Designing a nanobody against a RelE/ParE family toxin

The target is a type II toxin-antitoxin system RelE/ParE family toxin from the PVC group: MKRKITFYETAEGASPVEKFLRKQTVQVRKAVAAGFMHIQNDTNPEHLFRKMTATDGLWEIRIKQGGNIFRLLCFFHGSELIVVASGFQKKTQKTPRQEIKTAEARKKDYFRRQAQ

The starting nanobody, numbered sequentially along its chain, is: QVQLVESGGGLVQPGGSLRLSCAASGFTFSNYGMGWFRQDPGKEREFVAALNWRGGSTAYADSVKGRFTISRDNAKNTLYLQMNNPKPEDTAVYYCARGIGYQVFPDQYFYDYWGQGTQVTVSS

The two are predicted to dock like this:
Amino acid sequence: MKRKITFYETAEGASPVEKFLRKQTVQVRKAVAAGFMHIQNDTNPEHLFRKMTATDGLWEIRIKQGGNIFRLLCFFHGSELIVVASGFQKKTQKTPRQEIKTAEARKKDYFRRQAQ
Amino acid sequence: QVQLVESGGGLVQPGGSLRLSCAASGFTFSNYGMGWFRQDPGKEREFVAALNWRGGSTAYADSVKGRFTISRDNAKNTLYLQMNNPKPEDTAVYYCARGIGYQVFPDQYFYDYWGQGTQVTVSS
Repeated sequence: MKRKITFYETAEGASPVEKFLRKQTVQVRKAVAAGFMHIQNDTNPEHLFRKMTATDGLWEIRIKQGGNIFRLLCFFHGSELIVVASGFQKKTQKTPRQEIKTAEARKKDYFRRQAQ
Repeated sequence: QVQLVESGGGLVQPGGSLRLSCAASGFTFSNYGMGWFRQDPGKEREFVAALNWRGGSTAYADSVKGRFTISRDNAKNTLYLQMNNPKPEDTAVYYCARGIGYQVFPDQYFYDYWGQGTQVTVSS
């Protein structure tokens, strides 16, 4: 059984996750792509893809590269589509709570626009 | 099994036009984002254009915006690149690529299958 990964887009068509990934090194982008392929094939290690407790249905993709941890917050649309809502680096000064709020707001926006 | 076959390359004069095609087989074409990349010898592949699974969202490299148009025909399992007003710096081997999901990705590491490439040469 395959799952597919896509990125949340604003109403204007911008993709915050794509912009985040463009700022990263080639090695980070390679690691993220490999992690995505594992998740889509359901062959990922447990720590790579975890459901987050105390959130509105968010999941986390964790990518370790060069001593840094990169996190991508995502949610399911049905059983087979994973929508990546945001990305950030663990070593940033932003709090995880702000990143969760951003991803939850994007999830709500996503489903509101799917219903239209 | 998965196959991507580019065609339509060749010699074109500056200011002319050329249309590349990519015939896809061995997978459900309409479930994937697709992209065009190009490569000079000895360099990494350069992003040119991509579109999502429905064709409703696109991305272009800054160097080709306003001149190239990516499109798809899901009934014919075919991806296109319309190259208008090509310039000598557009000379390259052009590759069709299948994304790992539905989405537009302007980064080669998010594409899992690639065609053999078709040469485009823009005369100086």

All structures and changes in binding described here are predictions, not measurements.

The first mutant carries P106Y in the binder's CDR3 loop, and predicted binding is stronger. Pro106 rests against Arg22 in a target helix, whereas tyrosine lies against Glu18, one turn away. The larger ring probably covers surface that proline cannot reach. Elsewhere, binder Phe110 gains contact with target Leu21, and binder Tyr32 loses its hydrogen bond to target Lys4. This mutant becomes the working design.

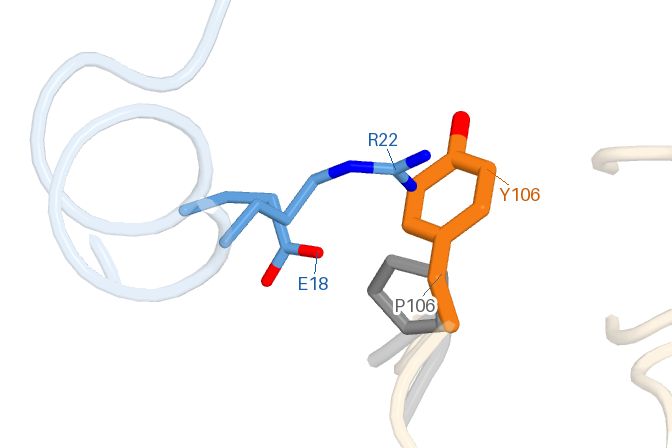
P106Y beside target Glu18 and Arg22, with the old side chain in gray, the new one in orange and target residues in blue. These views use one predicted model apiece and draw its polar contacts as dashes; the description keeps to bonds found in a majority of the models.

Y102R, also in CDR3, is computed to be unfavorable. Tyr102 lies against Lys4 and Leu81 on the target's strands, but arginine meets Glu9 in a loop and the binder shifts. Binder Ile100 loses its contacts with target Met37 and Gln40, and binder Gln103 loses its hydrogen bond to target Thr6. New contacts elsewhere apparently do not compensate, and Tyr102 stays.

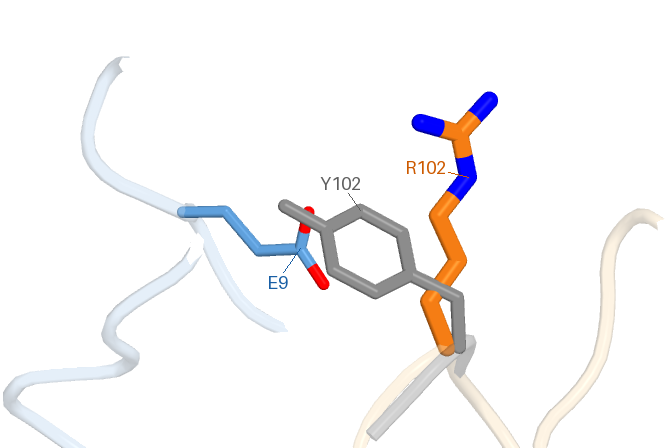
Y102R near target Glu9, with the old binder superimposed on the new pose.

Together, D107Y and F110R are expected to reduce affinity greatly. In the working design, Asp107 forms a salt bridge with target Arg29, and Phe110 sits against the hydrophobic target residues Leu21, Val32, Ala33 and Phe36. The mutant binds in a different pose, with Tyr107 grazing target Gly13 and Arg110 pairing with Glu9, Glu18 and Ser15. These polar interactions seem a poor exchange, although the loss cannot be divided between the substitutions. Neither is kept.

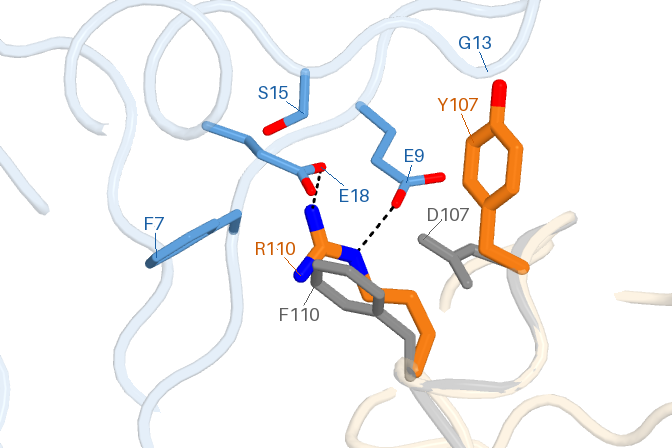
F110R and D107Y with target Phe7, Glu9, Gly13, Ser15 and Glu18, the old binder overlaid on the new pose.

With Y106V, predicted binding is weaker. Tyr106 reaches target Glu18, but valine makes no lasting contact with the target. Its short, branched side chain probably cannot span the gap, and the working design retains tyrosine.

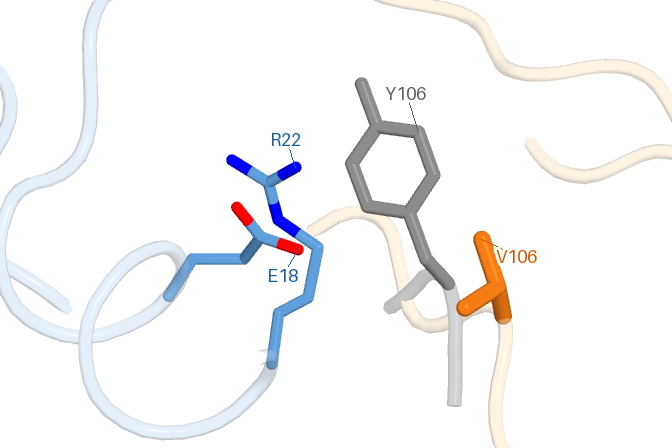
Y106V beside target Glu18 and Arg22.

The next mutant combines W53S in CDR2 with Y106I, and is computed to be unfavorable. Neither tryptophan nor serine at position 53 engages the target consistently. Ile106 touches both Glu18 and Arg22 of the target, where tyrosine touches only Glu18, so the contacts do not explain the decline. Either substitution could be responsible, and both are dropped.

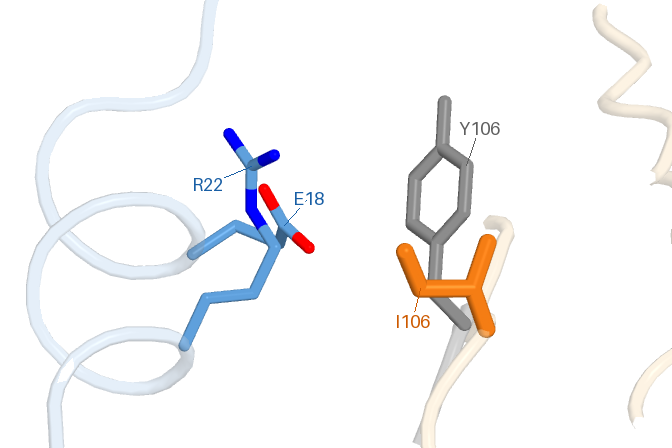
Y106I beside target Glu18 and Arg22.

For D107Y alone, predicted binding is much weaker, and the binder can no longer be placed reliably on the target. The substitution removes the negative charge that pairs with target Arg29 and introduces a bulky ring. It is thus damaging even without F110R, which suggests that the salt bridge helps hold CDR3 in position. Asp107 remains.

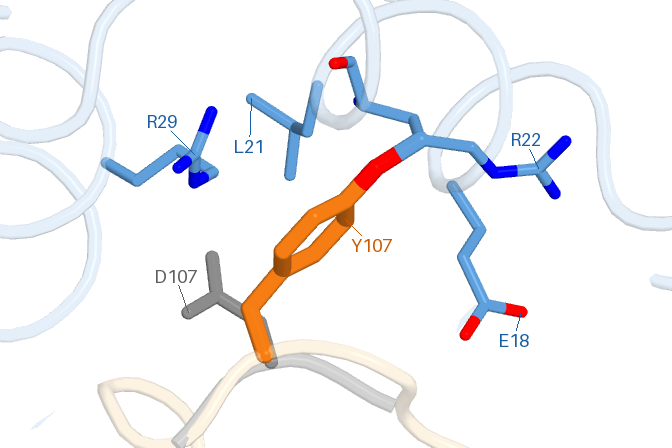
D107Y with target Glu18, Leu21, Arg22 and Arg29.

Pairing Y32K in CDR1 with Y102K is expected to reduce affinity sharply. In the working design, Tyr32 touches target Met1, and Tyr102 touches Lys4 and Leu81. The mutant has no well-defined binding mode, so its contacts are uncertain. Losing both rings while adding positive charge near target Lys4 is a plausible cause, and the pair is discarded.

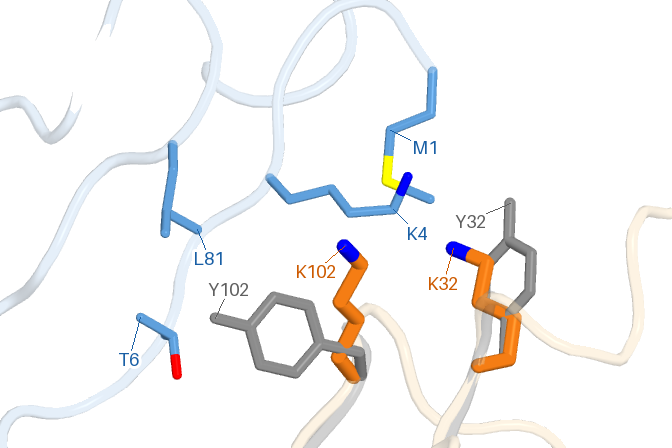
Y102K and Y32K with target Met1, Lys4, Thr6 and Leu81, the mutant superimposed on the earlier design's pose.

F110I is computed to be highly unfavorable. Phe110 fits against target Leu21, Val32, Ala33 and Phe36, whereas with isoleucine no dependable complex emerges. Both side chains are hydrophobic, so that property alone is not enough. Isoleucine branches close to the backbone and may have the wrong shape for the site. Phenylalanine is retained.

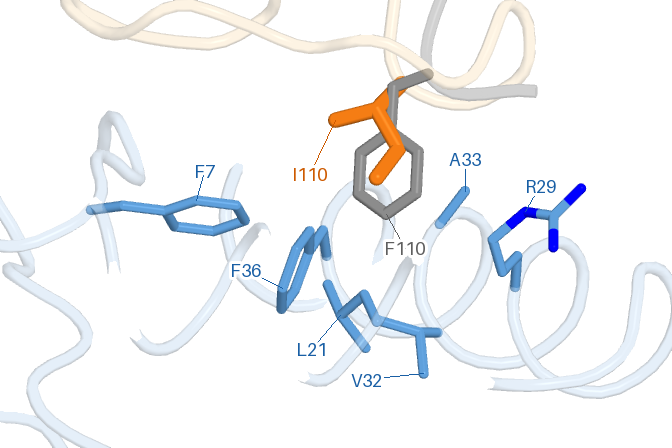
F110I among target Phe7, Leu21, Arg29, Val32, Ala33 and Phe36.

When Y102V accompanies F110L, predicted binding is much weaker. Val102 only brushes target Thr6, giving up tyrosine's contacts with Lys4 and Leu81. Leu110 touches target Phe7 and Leu21 but leaves Val32, Ala33 and Phe36. Binder Ile100 also loses target Met37, and binder Tyr106 trades its packing against Glu18 for a backbone hydrogen bond. The loop appears less well seated, but this mutant cannot show which substitution is responsible. It is set aside.

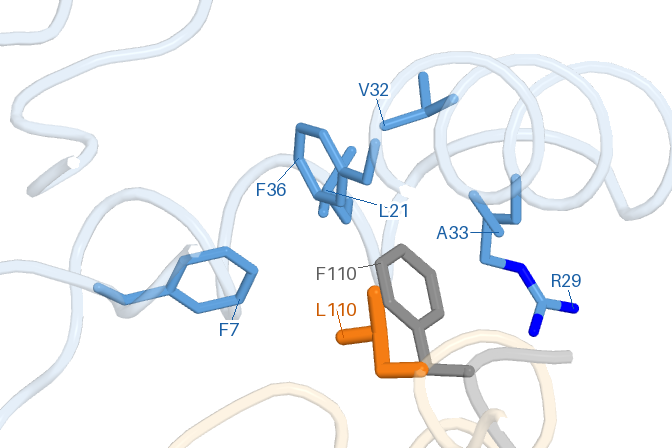
F110L with target Phe7, Leu21, Arg29, Val32, Ala33 and Phe36.

F110Y is expected to reduce affinity. Tyrosine preserves phenylalanine's contacts with target Ala33 and Phe36 but loses those with Leu21 and Val32. The added hydroxyl group is probably hard to accommodate in these nonpolar surroundings, and the working design is unchanged.

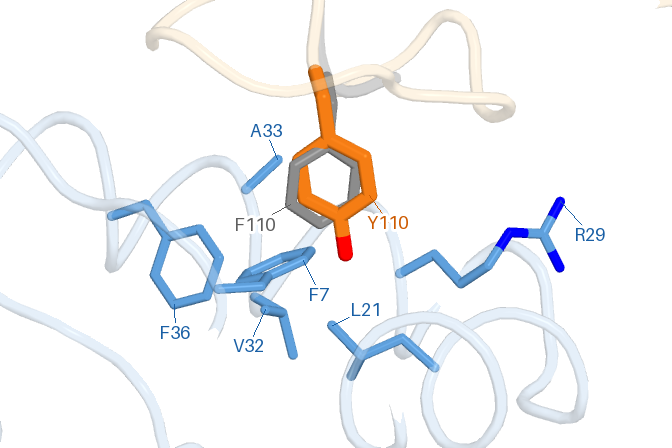
F110Y among target Phe7, Leu21, Arg29, Val32, Ala33 and Phe36.

The combination of Y109G and F110L is computed to be strongly unfavorable. Tyr109 normally lies against Val26 and Lys30 on a target helix, next to the hydrophobic patch occupied by binder Phe110. The mutant's position on the target is uncertain. Glycine removes a ring and makes the loop more flexible, which could account for this, but its effect is not separated from that of leucine. Neither is adopted.

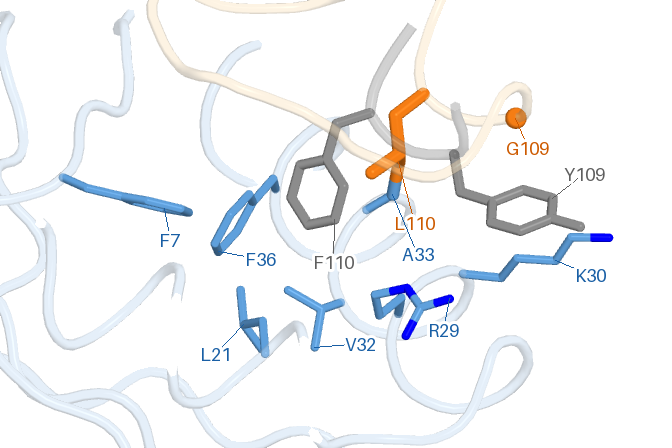
F110L and Y109G with target Phe7, Leu21, Arg29, Lys30, Val32, Ala33 and Phe36.

Predicted binding is far weaker for the mutant with Q103N and F110Y. Gln103 lies along target Thr6 and Phe7, hydrogen bonding to Thr6 and to the Phe7 backbone. The shorter asparagine keeps the Phe7 interactions but loses Thr6. Tyr110 here touches target Val32 and Ala33, without phenylalanine's contacts to Leu21 and Phe36. The decline exceeds that of F110Y alone, suggesting that glutamine's length matters. Both original residues stay.

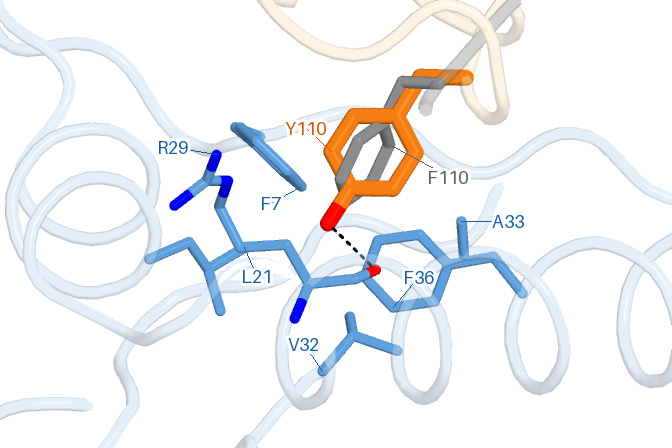
F110Y with target Phe7, Leu21, Arg29, Val32, Ala33 and Phe36.

I100V, in CDR3, is expected to reduce affinity. Ile100 nestles against Phe36 and Met37 on a target helix, and its backbone hydrogen bonds to target Gln40. Valine, just one carbon smaller, keeps only the Met37 contact. Isoleucine's extra reach probably both fills this hydrophobic surface and positions the backbone, and it is retained.

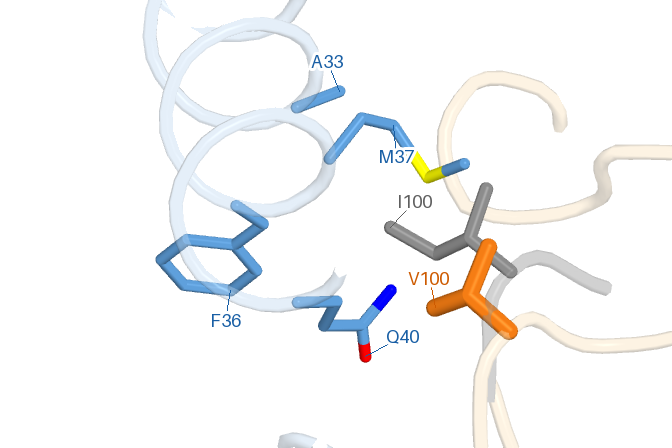
I100V beside target Ala33, Phe36, Met37 and Gln40.

Introducing G101S and Y102F together is computed to be favorable. Gly101 only skims target Gln40, whereas serine hydrogen bonds to the backbone of Ile5 in a target strand. Phe102 keeps tyrosine's contact with target Leu81 and meets Thr6 in place of Lys4. The gain may come from the new hydrogen bond, a better-seated ring, or both. The double mutant becomes the working design.

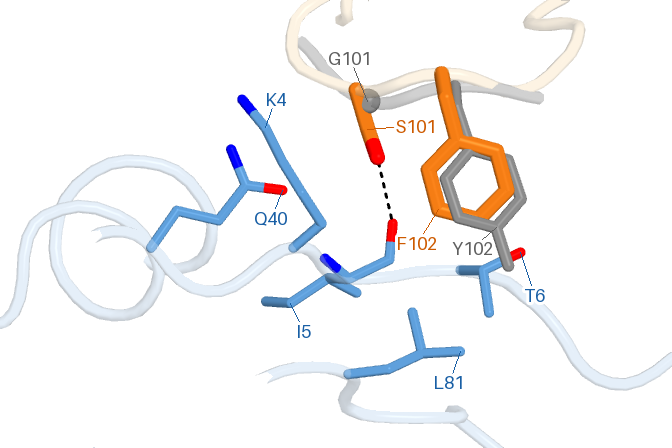
Y102F and G101S with target Lys4, Ile5, Thr6, Gln40 and Leu81.

With Y106D, predicted binding is weaker. Aspartate forms a salt bridge with target Arg22, but it also brings a negative charge close to target Glu18, against which tyrosine had rested. Repulsion and the loss of the ring probably outweigh the new ion pair, so Tyr106 stays.

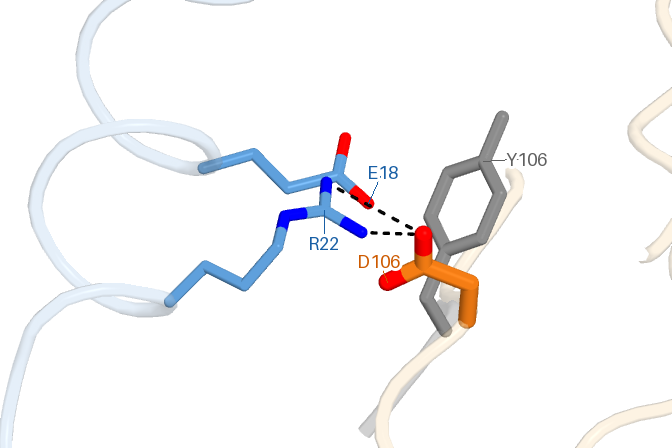
Y106D beside target Glu18 and Arg22.

The mutant carrying Y32W and S101H is expected to have reduced affinity. Like the tyrosine it replaces, Trp32 makes only slight contact with target Lys4. His101 leans against target Ile5 without serine's hydrogen bond to its backbone, and binder Ile100 loses contact with target Phe36. Histidine may be too bulky here, though a contribution from tryptophan cannot be excluded. Neither is carried forward.

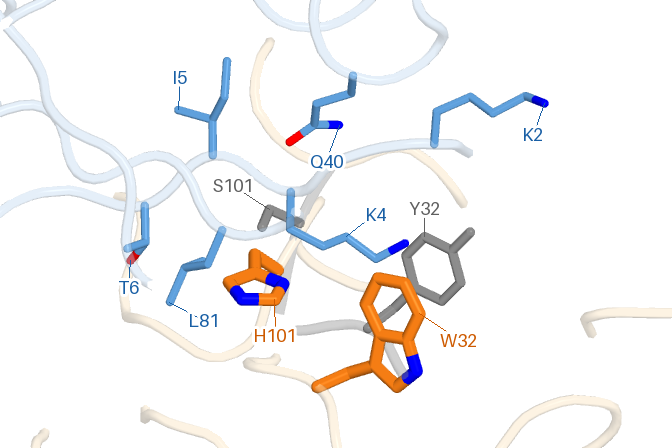
S101H and Y32W with target Lys2, Lys4, Ile5, Thr6, Gln40 and Leu81.

F110L, now made on its own, is expected to enhance affinity. In the current working design, Phe110 touches target Val32, Ala33 and Phe36. Leucine keeps Ala33 and Phe36 and exchanges Val32 for Phe7, while binder Tyr109 gains contact with target Arg29. Branching farther from the backbone than isoleucine, leucine may fit better between the target's helix and strand. Its earlier poor showings may reflect the accompanying Y102V and Y109G, although Ser101 and Phe102 were also absent then. Leu110 joins the working design.

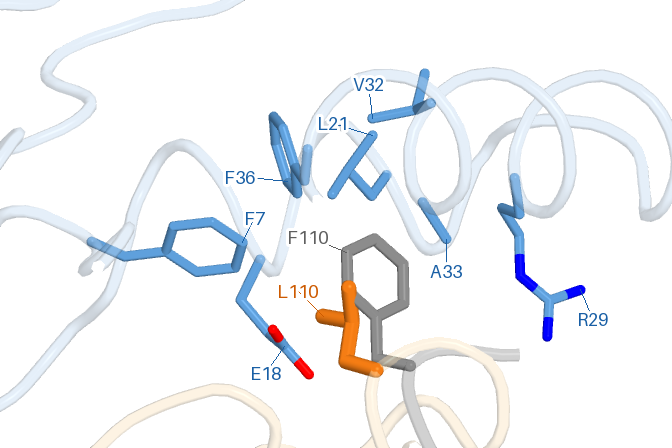
F110L among target Phe7, Glu18, Leu21, Arg29, Val32, Ala33 and Phe36.

Y106R leaves predicted binding essentially unchanged. In this background, Tyr106 both lies against target Glu18 and forms a backbone hydrogen bond with it. Arginine keeps the hydrogen bond but loses the packing, and forms no salt bridge. Its long, positively charged side chain may suit the neighborhood of Glu18 well enough to compensate. The working design keeps tyrosine.

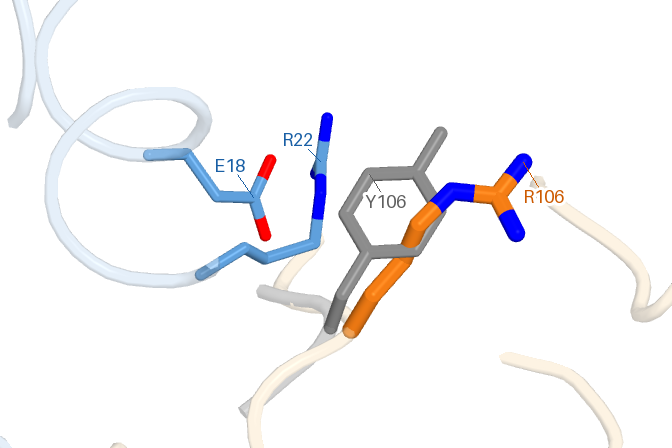
Y106R beside target Glu18 and Arg22.

I100T is computed to be very unfavorable. Ile100 now sits against target Phe36, Met37 and Gln40, with its backbone hydrogen bond to Gln40 intact. Threonine loses that bond and the Phe36 contact, and only grazes Met1, Lys4, Met37 and Gln40. It resembles valine in shape but is polar, so its larger penalty suggests that this site needs hydrophobicity as well as size. Ile100 is kept.

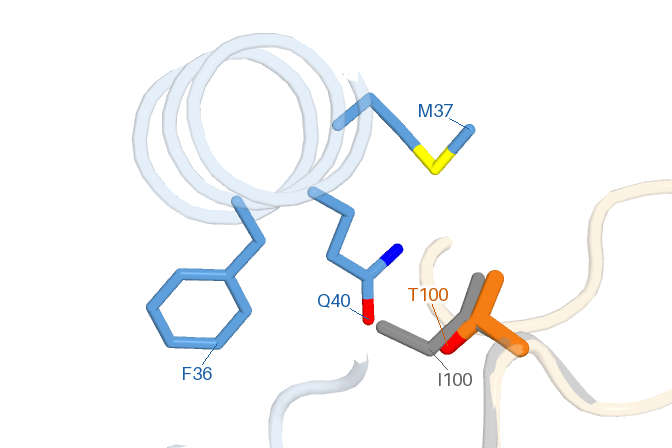
I100T beside target Phe36, Met37 and Gln40.

The best design carries G101S, Y102F, P106Y and F110L. Its predicted binding is much stronger than that of the starting nanobody, and its interface is modelled with confidence. Its sequence is: QVQLVESGGGLVQPGGSLRLSCAASGFTFSNYGMGWFRQDPGKEREFVAALNWRGGSTAYADSVKGRFTISRDNAKNTLYLQMNNPKPEDTAVYYCARGISFQVFYDQYLYDYWGQGTQVTVSS

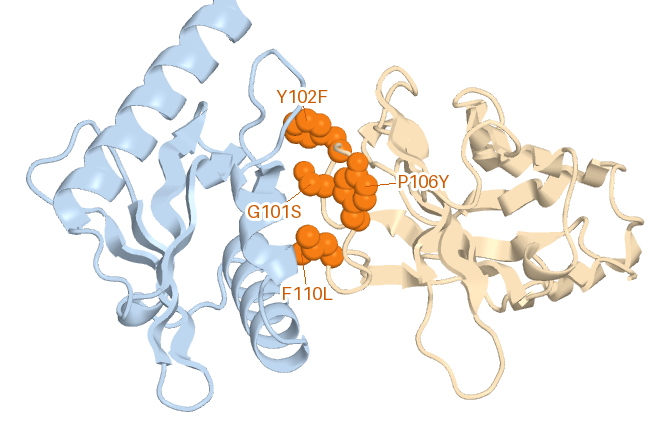
The final complex, with the target in pale blue, the binder in pale orange and side chains that differ from the start as orange spheres.

The predictions favor a binder whose CDR3 spans the target's helices and the adjoining strand, with Tyr32 of CDR1 adding a hydrogen bond to target Lys4. Closely fitting hydrophobic side chains are preferred at two positions: isoleucine at 100 against target Phe36 and Met37, and leucine at 110 against target Phe7, Ala33 and Phe36. Aspartate at 107 supplies the partner for target Arg29, with Tyr109 lying alongside on target Val26, Arg29 and Lys30.

Along the strand, the favored arrangement has serine at 101 bonding to the target's Ile5 backbone, an aromatic ring at 102 against Thr6 and Leu81, and glutamine at 103 reaching Thr6 and Phe7. Binder Phe105 also touches target Phe7, but is never varied. Position 106, by target Glu18, does best with a large side chain, either tyrosine or arginine.

The predictions argue against smaller or polar residues at 100, positive charge at 102, a short or acidic side chain at 106, tyrosine in place of Asp107, and isoleucine or tyrosine at 110. A new salt bridge is not expected to help when it comes at the cost of close packing or places like charges side by side.